# Reading a minibinder interface on a prolyl 4-hydroxylase domain

A histidine sits in a loop of the target, with an arginine and a cysteine close by in the chain. The target is a prolyl 4-hydroxylase alpha subunit domain-containing protein from the fungal group leotiomyceta, and the binder is a helical protein of 67 residues. All structures here are computer models, and every effect on binding is predicted from them rather than measured.

Target sequence: MSGPLELSAASHTLSPPTTDATTPNSEQLTTSSLPADQSRFLSTPSPPTCTSTVIDFSTTPLPEYANHFALLISNLLTASECAQLLQLAESTTRPPATWSAAEINIGYGRQMLMREARNCGRIIWDSHAVAQRLMHRIRPHLPAEIVTVQDNARITGYGPVKRGETWRVSRLNERLRFLRYEPGMYFREHCDGCYVTPDGREISWLTVHVYLNGGEEGSEDAASSPCPAEAVQVDGGEVDRDPATATDAQKLRLKGGATRFFSPRLSARDKTCFDVNPRMGACLVFQHKGLVHSGEEVEQGVKYTVRSDVMYEKV

Starting binder: SREKKIKKILKKLVFLMMRFNPPEDDPDESEYFKIYKKIKKKLLKELKKFGIKTKEVIEGIYKYFNN

Structure prediction before any mutation:
Amino acid sequence: MSGPLELSAASHTLSPPTTDATTPNSEQLTTSSLPADQSRFLSTPSPPTCTSTVIDFSTTPLPEYANHFALLISNLLTASECAQLLQLAESTTRPPATWSAAEINIGYGRQMLMREARNCGRIIWDSHAVAQRLMHRIRPHLPAEIVTVQDNARITGYGPVKRGETWRVSRLNERLRFLRYEPGMYFREHCDGCYVTPDGREISWLTVHVYLNGGEEGSEDAASSPCPAEAVQVDGGEVDRDPATATDAQKLRLKGGATRFFSPRLSARDKTCFDVNPRMGACLVFQHKGLVHSGEEVEQGVKYTVRSDVMYEKV
Amino acid sequence: SREKKIKKILKKLVFLMMRFNPPEDDPDESEYFKIYKKIKKKLLKELKKFGIKTKEVIEGIYKYFNN
């Protein structure tokens, strides 16, 4: 890896976040939609049950990641907050709830779909307010040596270290990337890359990955979820699953869809892995650099997540 | 066809970059990183034969992983 790649600046970083106005306007959400009090949404602390644990990879099948940072926050959001966040995301598309596949821009307005690498739906929503409020909830869980990074090439790469730079957490990337996985959908093995702001002053080195459902086949949603809904509603055929009746499919117990970490080795024989299963309201925070991971195939239900990045600024 | 050939090269490049997505630093000269750079350079050279601007492709693939 050559040094120029950390400024990457130019070449392969996400330097300019898009600039297309193709993403929905985050600051123009009206209060007439379902989440009527967006000005207060997520402005309070996490639930009292919110806890966190730094993942010690030395106790997993992947001890080669022992010096890599990963953190699991449980109950960062409530079930209601997860549902509201998802509703907000879906309200930004036209028509509402339009999930689309990501495509690769290959120049001159040409784009290519590559489901072999990534097969999931996506909504991109820019919201400074929601990102800020999420960060307010996340920041207290970050270890001090992660909040302020100096001389740590494993997080920043070598460039900042060689330049003697100190970087400190500033905020979450306002670009919220929501992902939707139906049964059979997935996101193959990859490492996340950094995002550099257009002015070059902020760079991301941590991924934030919030699970909006899973794990808590819970009392309330289970009560509204049709225990026998599929069997009862189907007299000789499939049930039409529009958004209103999609609650049946969306409320089926999520199976599969783990965030799976893999050995960094290139051996085809190396099948060791470590899974973080989706848990509603949980948040996985981990360093971009070197952690190979996937969104494993969803087997049942629908998996929803939102991703952002922890941005750093030089001090 | 031309389109099929381009897609095949792009697929190899995408999976290579997905897995490695190396940071912008000087690696410790690992054999993995040396192999990565060699393969990437070869694939980009092949794309150039079809008139494709490699800087735009690299940027497009990078954004693809991260959005």

The histidine is the target's H190. The binder's first helix runs from the target's I106 and M112 toward it, the following loop passes the target's Y158 and K289, and the third helix reaches the target's R118 and G193. Mutations are always in the binder. Each mutant is made from, and compared with, the working design, meaning the best one so far.

## The histidine loop and the edges of the site

How would binding to the target shift if the binder took on M18->D?

It would likely weaken, so M18 stays. This first-helix methionine rests against the target's A117, R188 and H190 and makes a backbone hydrogen bond with C191. Aspartate keeps that bond and the H190 contact, but trades the rest for a salt bridge to the target's R118. The binder shifts, and its Y62 and N66 lose interactions with the target's G193 and C194. A short, charged side chain seems a poor substitute for methionine's flexible, nonpolar reach.

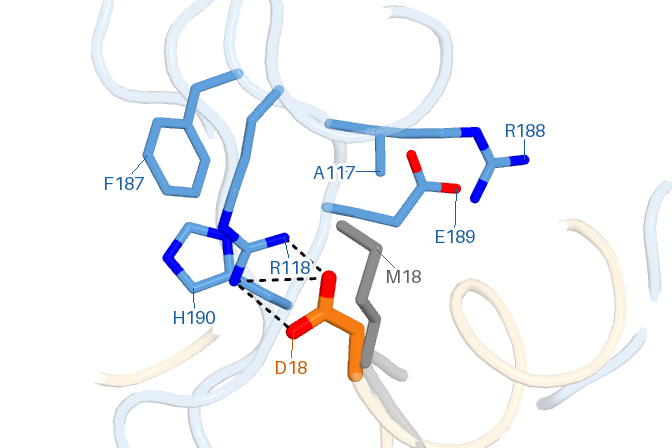
M18->D beside the target's A117, R118, R188 and H190, with the old side chain gray, the new one orange and target residues blue. In every panel, a dashed line is a polar contact in that particular model; the description keeps to bonds found in a majority of the models.

Does I52->V impair binding to the target?

No; predicted binding is left intact, and the working design keeps I52. Neither side chain at this loop position touches the target consistently, which may be why losing a methyl group matters little. The binder settles differently, bringing its P27 against the target's Y158 and its K53 against Y108, to no net benefit.

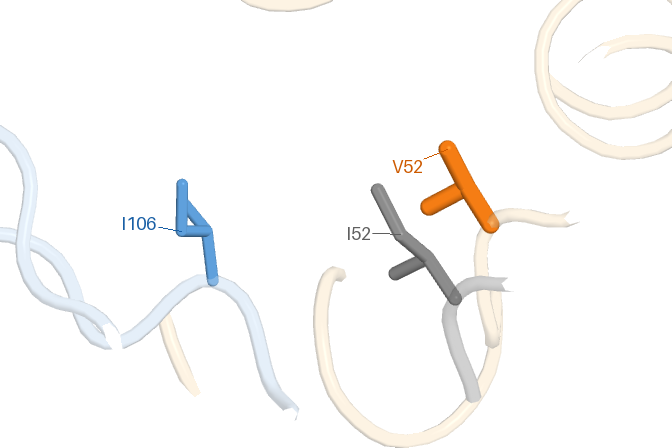
I52->V, shown with the target's I106.

Does E56->R + Y64->K tend to improve binding or spoil it?

It seems to do neither in the model, and is not adopted. In the third helix, E56 only grazes the target, and arginine finds no lasting partner. Y64 lies against the target's A102, E103, I104 and R118, with hydrogen bonds to M114 and R118, whereas lysine touches only N105. The binder repositions, its M18 gaining the target's I104 while its V14 loses M114. Rearrangement may offset the missing ring, but the two mutations cannot be judged separately.

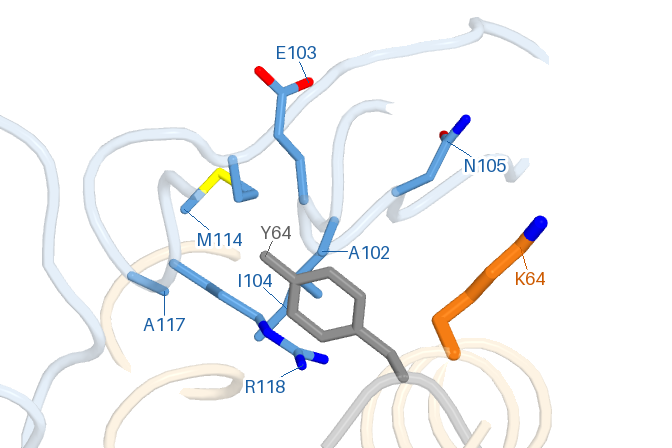
Y64->K among the target's A102, E103, I104, N105 and R118.

Would you keep the P27->A mutant or drop it?

Either way; predicted binding doesn't shift, so proline remains. P27, in the loop after the first helix, has no regular partner. Alanine touches the target's K162, and the binder's D25 gains a salt bridge to R163, but these additions apparently count for little.

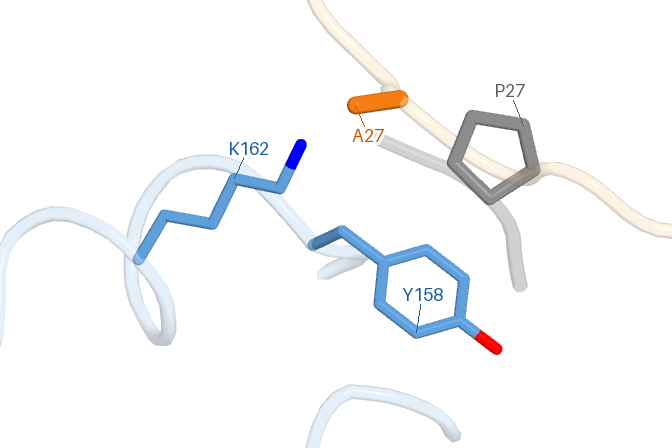
P27->A near the target's Y158 and K162, with the old binder overlaid on the new pose.

## The binder's third helix

How would binding shift with Y64->F?

It would probably strengthen, and this mutant becomes the working design. Phenylalanine retains tyrosine's contacts with the target's A102, E103, I104 and R118, including the backbone hydrogen bond to R118. It gives up the hydrogen bond to M114's backbone, instead lying against M114 and A117. This largely nonpolar patch may suit a plain ring better than one carrying a hydroxyl, though the earlier lysine mutant suggests a ring is not indispensable.

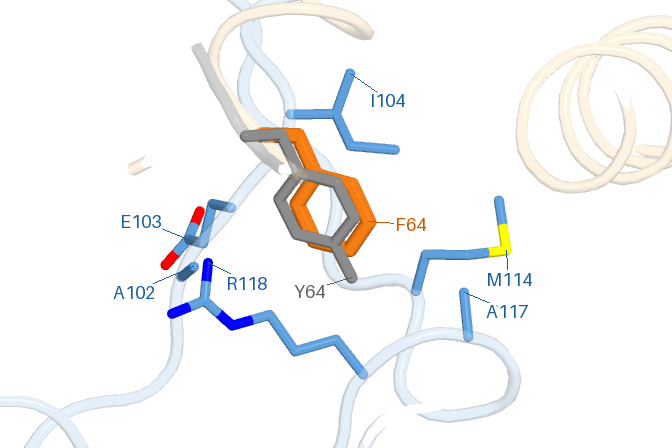
Y64->F with the target's A102, E103, I104, M114, A117 and R118.

Does F65->I impair binding?

No, it is predicted to improve binding, and it is carried forward. F65 leans on the target's F187, while the smaller isoleucine only brushes R118, F187, H190, C191 and R307. Elsewhere, the binder's K7 and N66 gain contact with the target's M114 and G193, but its F20 loses L266 and its V57 loses I106. Less bulk might let the helix seat more comfortably, yet the contacts offer no clear explanation.

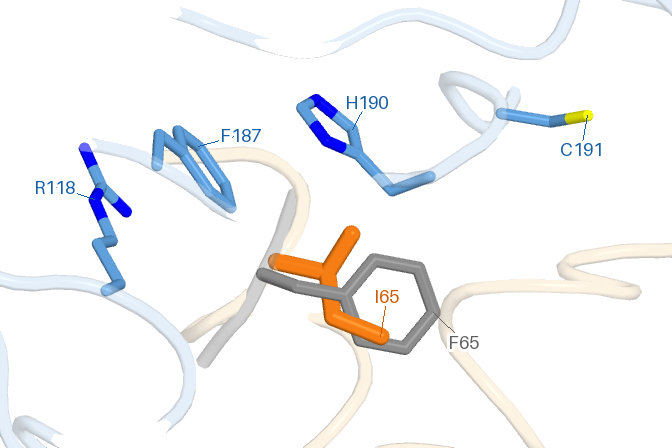
F65->I next to the target's R118, F187, H190 and C191.

Can you tell whether Y62->W tends to help or hurt binding?

It appears to do neither to the computed binding, so Y62 is retained. Tyrosine sits on the target's G193 and hydrogen-bonds to the backbone of C194. Tryptophan spreads over G193, C194 and Y195 but lacks that bond. Wider coverage plausibly balances the lost polar interaction.

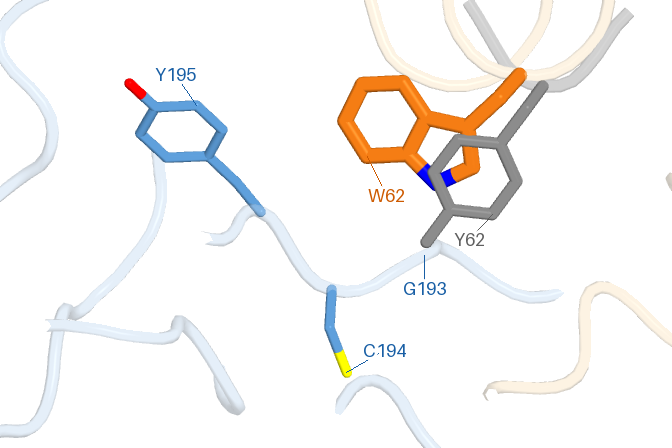
Y62->W alongside the target's G193, C194 and Y195.

## The first helix and the loop beyond it

Is P27->N one to keep or to drop?

Either would do; binding is expected to stay about level, and P27 stays. Proline now skims the target's K162. Asparagine skims both K162 and Y158 as the binder shifts, but this neutral amide forms no firm interaction with either.

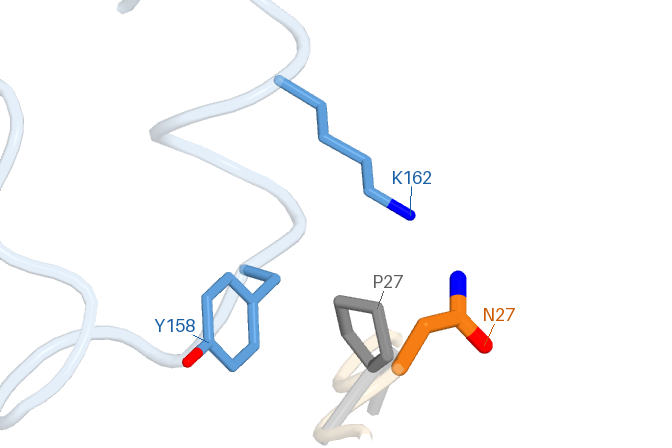
P27->N near the target's Y158 and K162.

What would happen to binding if the binder took on E3->D + D26->G?

It would probably not shift, and the working design is unchanged. At the start of the first helix, aspartate preserves glutamate's salt bridge to the target's R110. In the loop, D26 has just a glancing contact with the target's Y158, which glycine gives up. The binder's R19 gains the target's L266. With the charge pair conserved, little seems to be at stake in this pose.

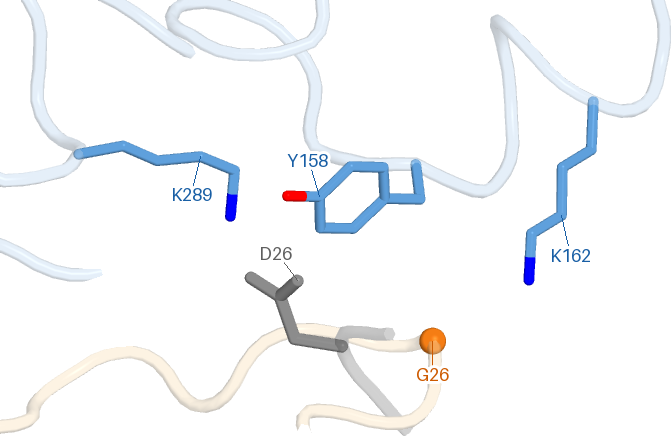
D26->G, shown with the target's Y158, K162 and K289.

Does M18->R + V57->I impair binding?

Yes, predicted binding is impaired, and neither mutation is kept. Arginine holds on to the target's A117, H190 and C191 and adds a hydrogen bond to E189's backbone, but loses methionine's contacts with F187 and R188. In the third helix, isoleucine presses on the target's I106, which valine only grazed. The binder moves, its L10 leaving I106 and its F15 leaving the target's E116 and A117. Given the aspartate result, a charge at position 18 is the likelier culprit, although this pair does not isolate it.

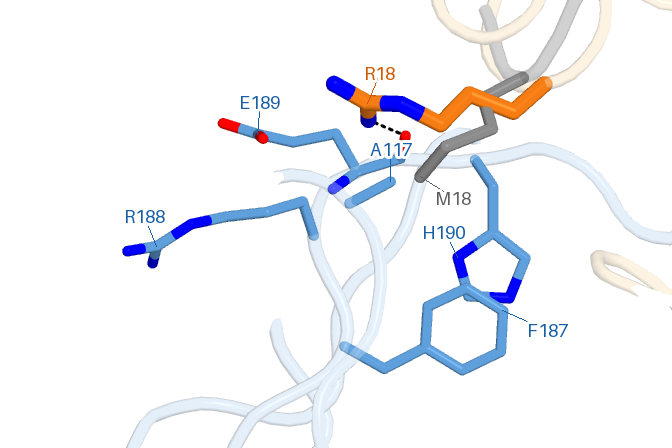
M18->R with the target's A117, F187, R188, E189 and H190.

Would you expect K7->F + M18->V to improve or spoil binding?

It is predicted to spoil it badly, so the pair is discarded. Phenylalanine at position 7 in the first helix touches the target's M112 and M114, as lysine does, though the binder's L10 loses M114. Valine keeps H190 and the backbone bond to C191 but no longer reaches the target's A117, F187 or R188. Being nonpolar may not be enough at position 18: all three replacements cover less of this patch than methionine. K7->F could share the blame.

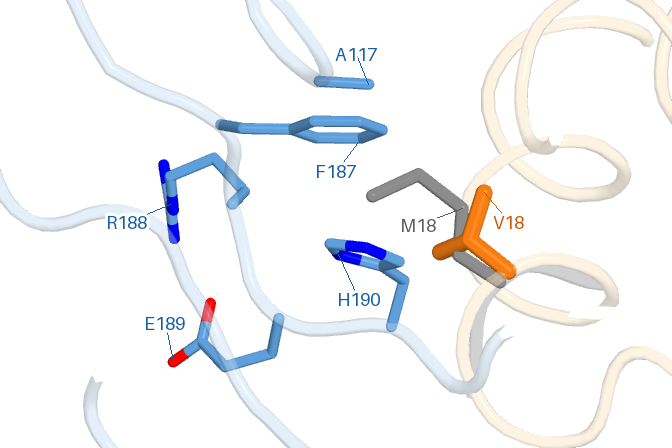
M18->V with the target's A117, F187, R188, E189 and H190.

Would you keep the K7->I + P27->D mutant or drop it?

Keep it; predicted binding improves, making it the working design. Isoleucine leaves the target's M112 and M114 and only brushes T13. Aspartate turns proline's faint contact with the target's K162 into a salt bridge. The binder shifts so that its D28 pairs with the target's K289, its V14 meets I104 and its F15 meets M114, while its L10 and F64 lose M114. Charge pairing is an attractive explanation, since neutral alanine and asparagine brought no gain at position 27, but neither mutation is tested alone.

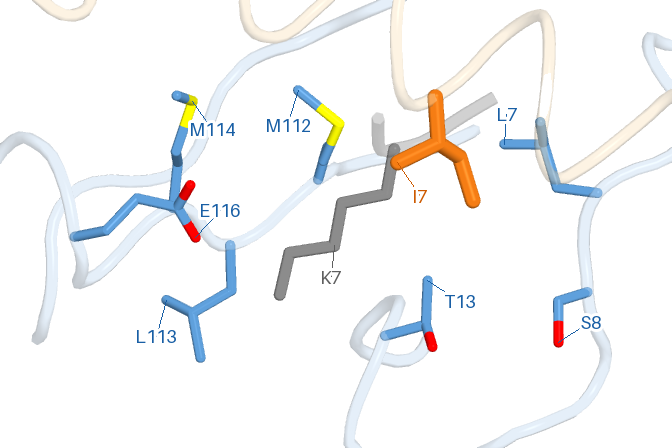
K7->I, shown with the target's T13, M112, M114 and E116.

How would binding respond to K4->E?

It would probably not shift, and K4 stays. Neither residue makes lasting contact with the target from this spot early in the first helix, so the reversed charge presumably has nothing to act on.

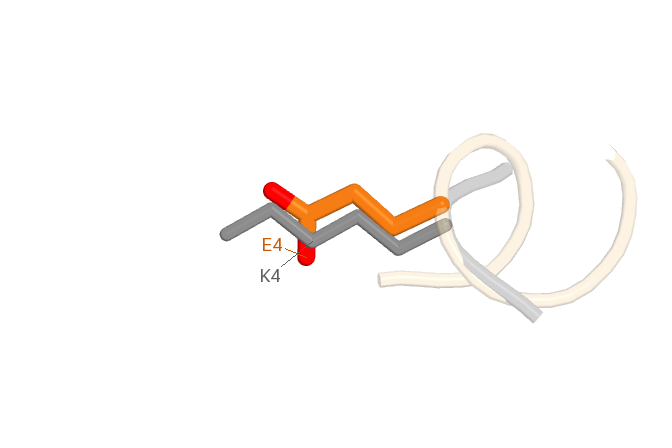
K4->E, with no target residue near enough to draw.

Does D26->L + G51->E impair binding?

Yes, modelled binding suffers, and both are left out. D26 now touches the target's G157, hydrogen-bonds to Y158's backbone and forms a salt bridge with K289. Leucine keeps none of this, and the binder's D25 loses its bridge to the target's R163. In the other loop, glutamate turns G51's light touch on the target's Y108 into a backbone hydrogen bond. Losing D26 plausibly costs more now than in the glycine mutant, when it was hardly engaged, but G51->E may also contribute.

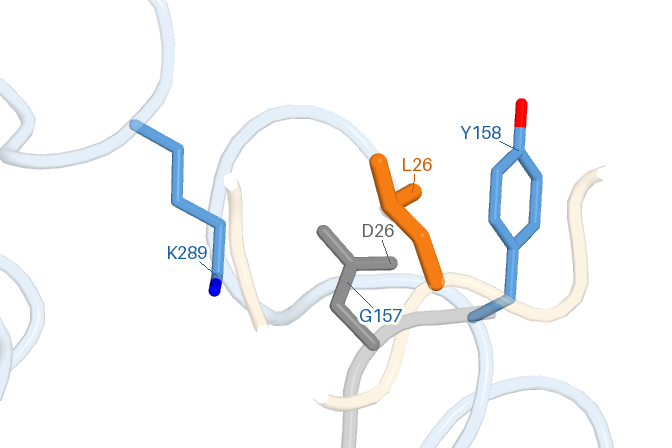
D26->L beside the target's G157, Y158 and K289.

## The interface as a whole

The best design carries K7->I + P27->D + Y64->F + F65->I. Its predicted binding is far better than the starting binder's, and its interface is modelled with confidence.

Final binder: SREKKIIKILKKLVFLMMRFNPPEDDDDESEYFKIYKKIKKKLLKELKKFGIKTKEVIEGIYKFINN

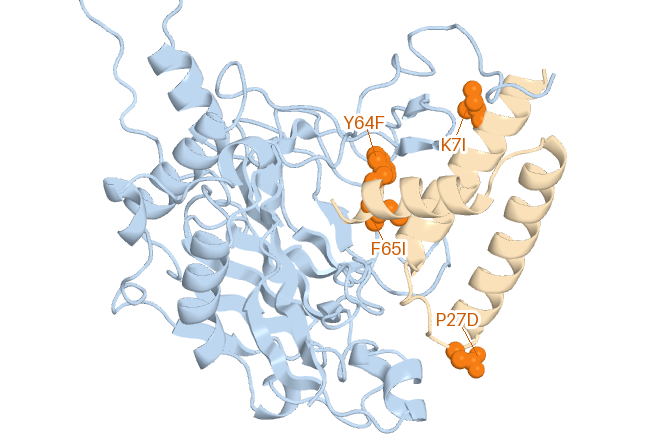
The final complex, with the target pale blue, the binder pale orange and side chains that differ from the start as orange spheres.

The predictions favor a long, flexible, uncharged side chain at binder position 18, where methionine spans the target's A117, F187, R188 and H190. The binder's L10, V14 and F15, never mutated here, extend the nonpolar contact across the target's I104, I106, M112 and M114.

In the third helix, they favor phenylalanine over tyrosine at 64, and isoleucine over phenylalanine at 65, where it ends up against the target's H190. Tyrosine and tryptophan serve about equally at 62. In the loop, they favor an acidic run, D25 through D28, facing the target's K162, R163 and K289, although that evidence comes from paired mutations.

The changes to avoid, by these predictions, are a charged or short side chain at 18 and probably a nonpolar replacement for D26 once it is paired with the target's K289. Positions 4 and 52, which make no lasting contact, appear to offer little.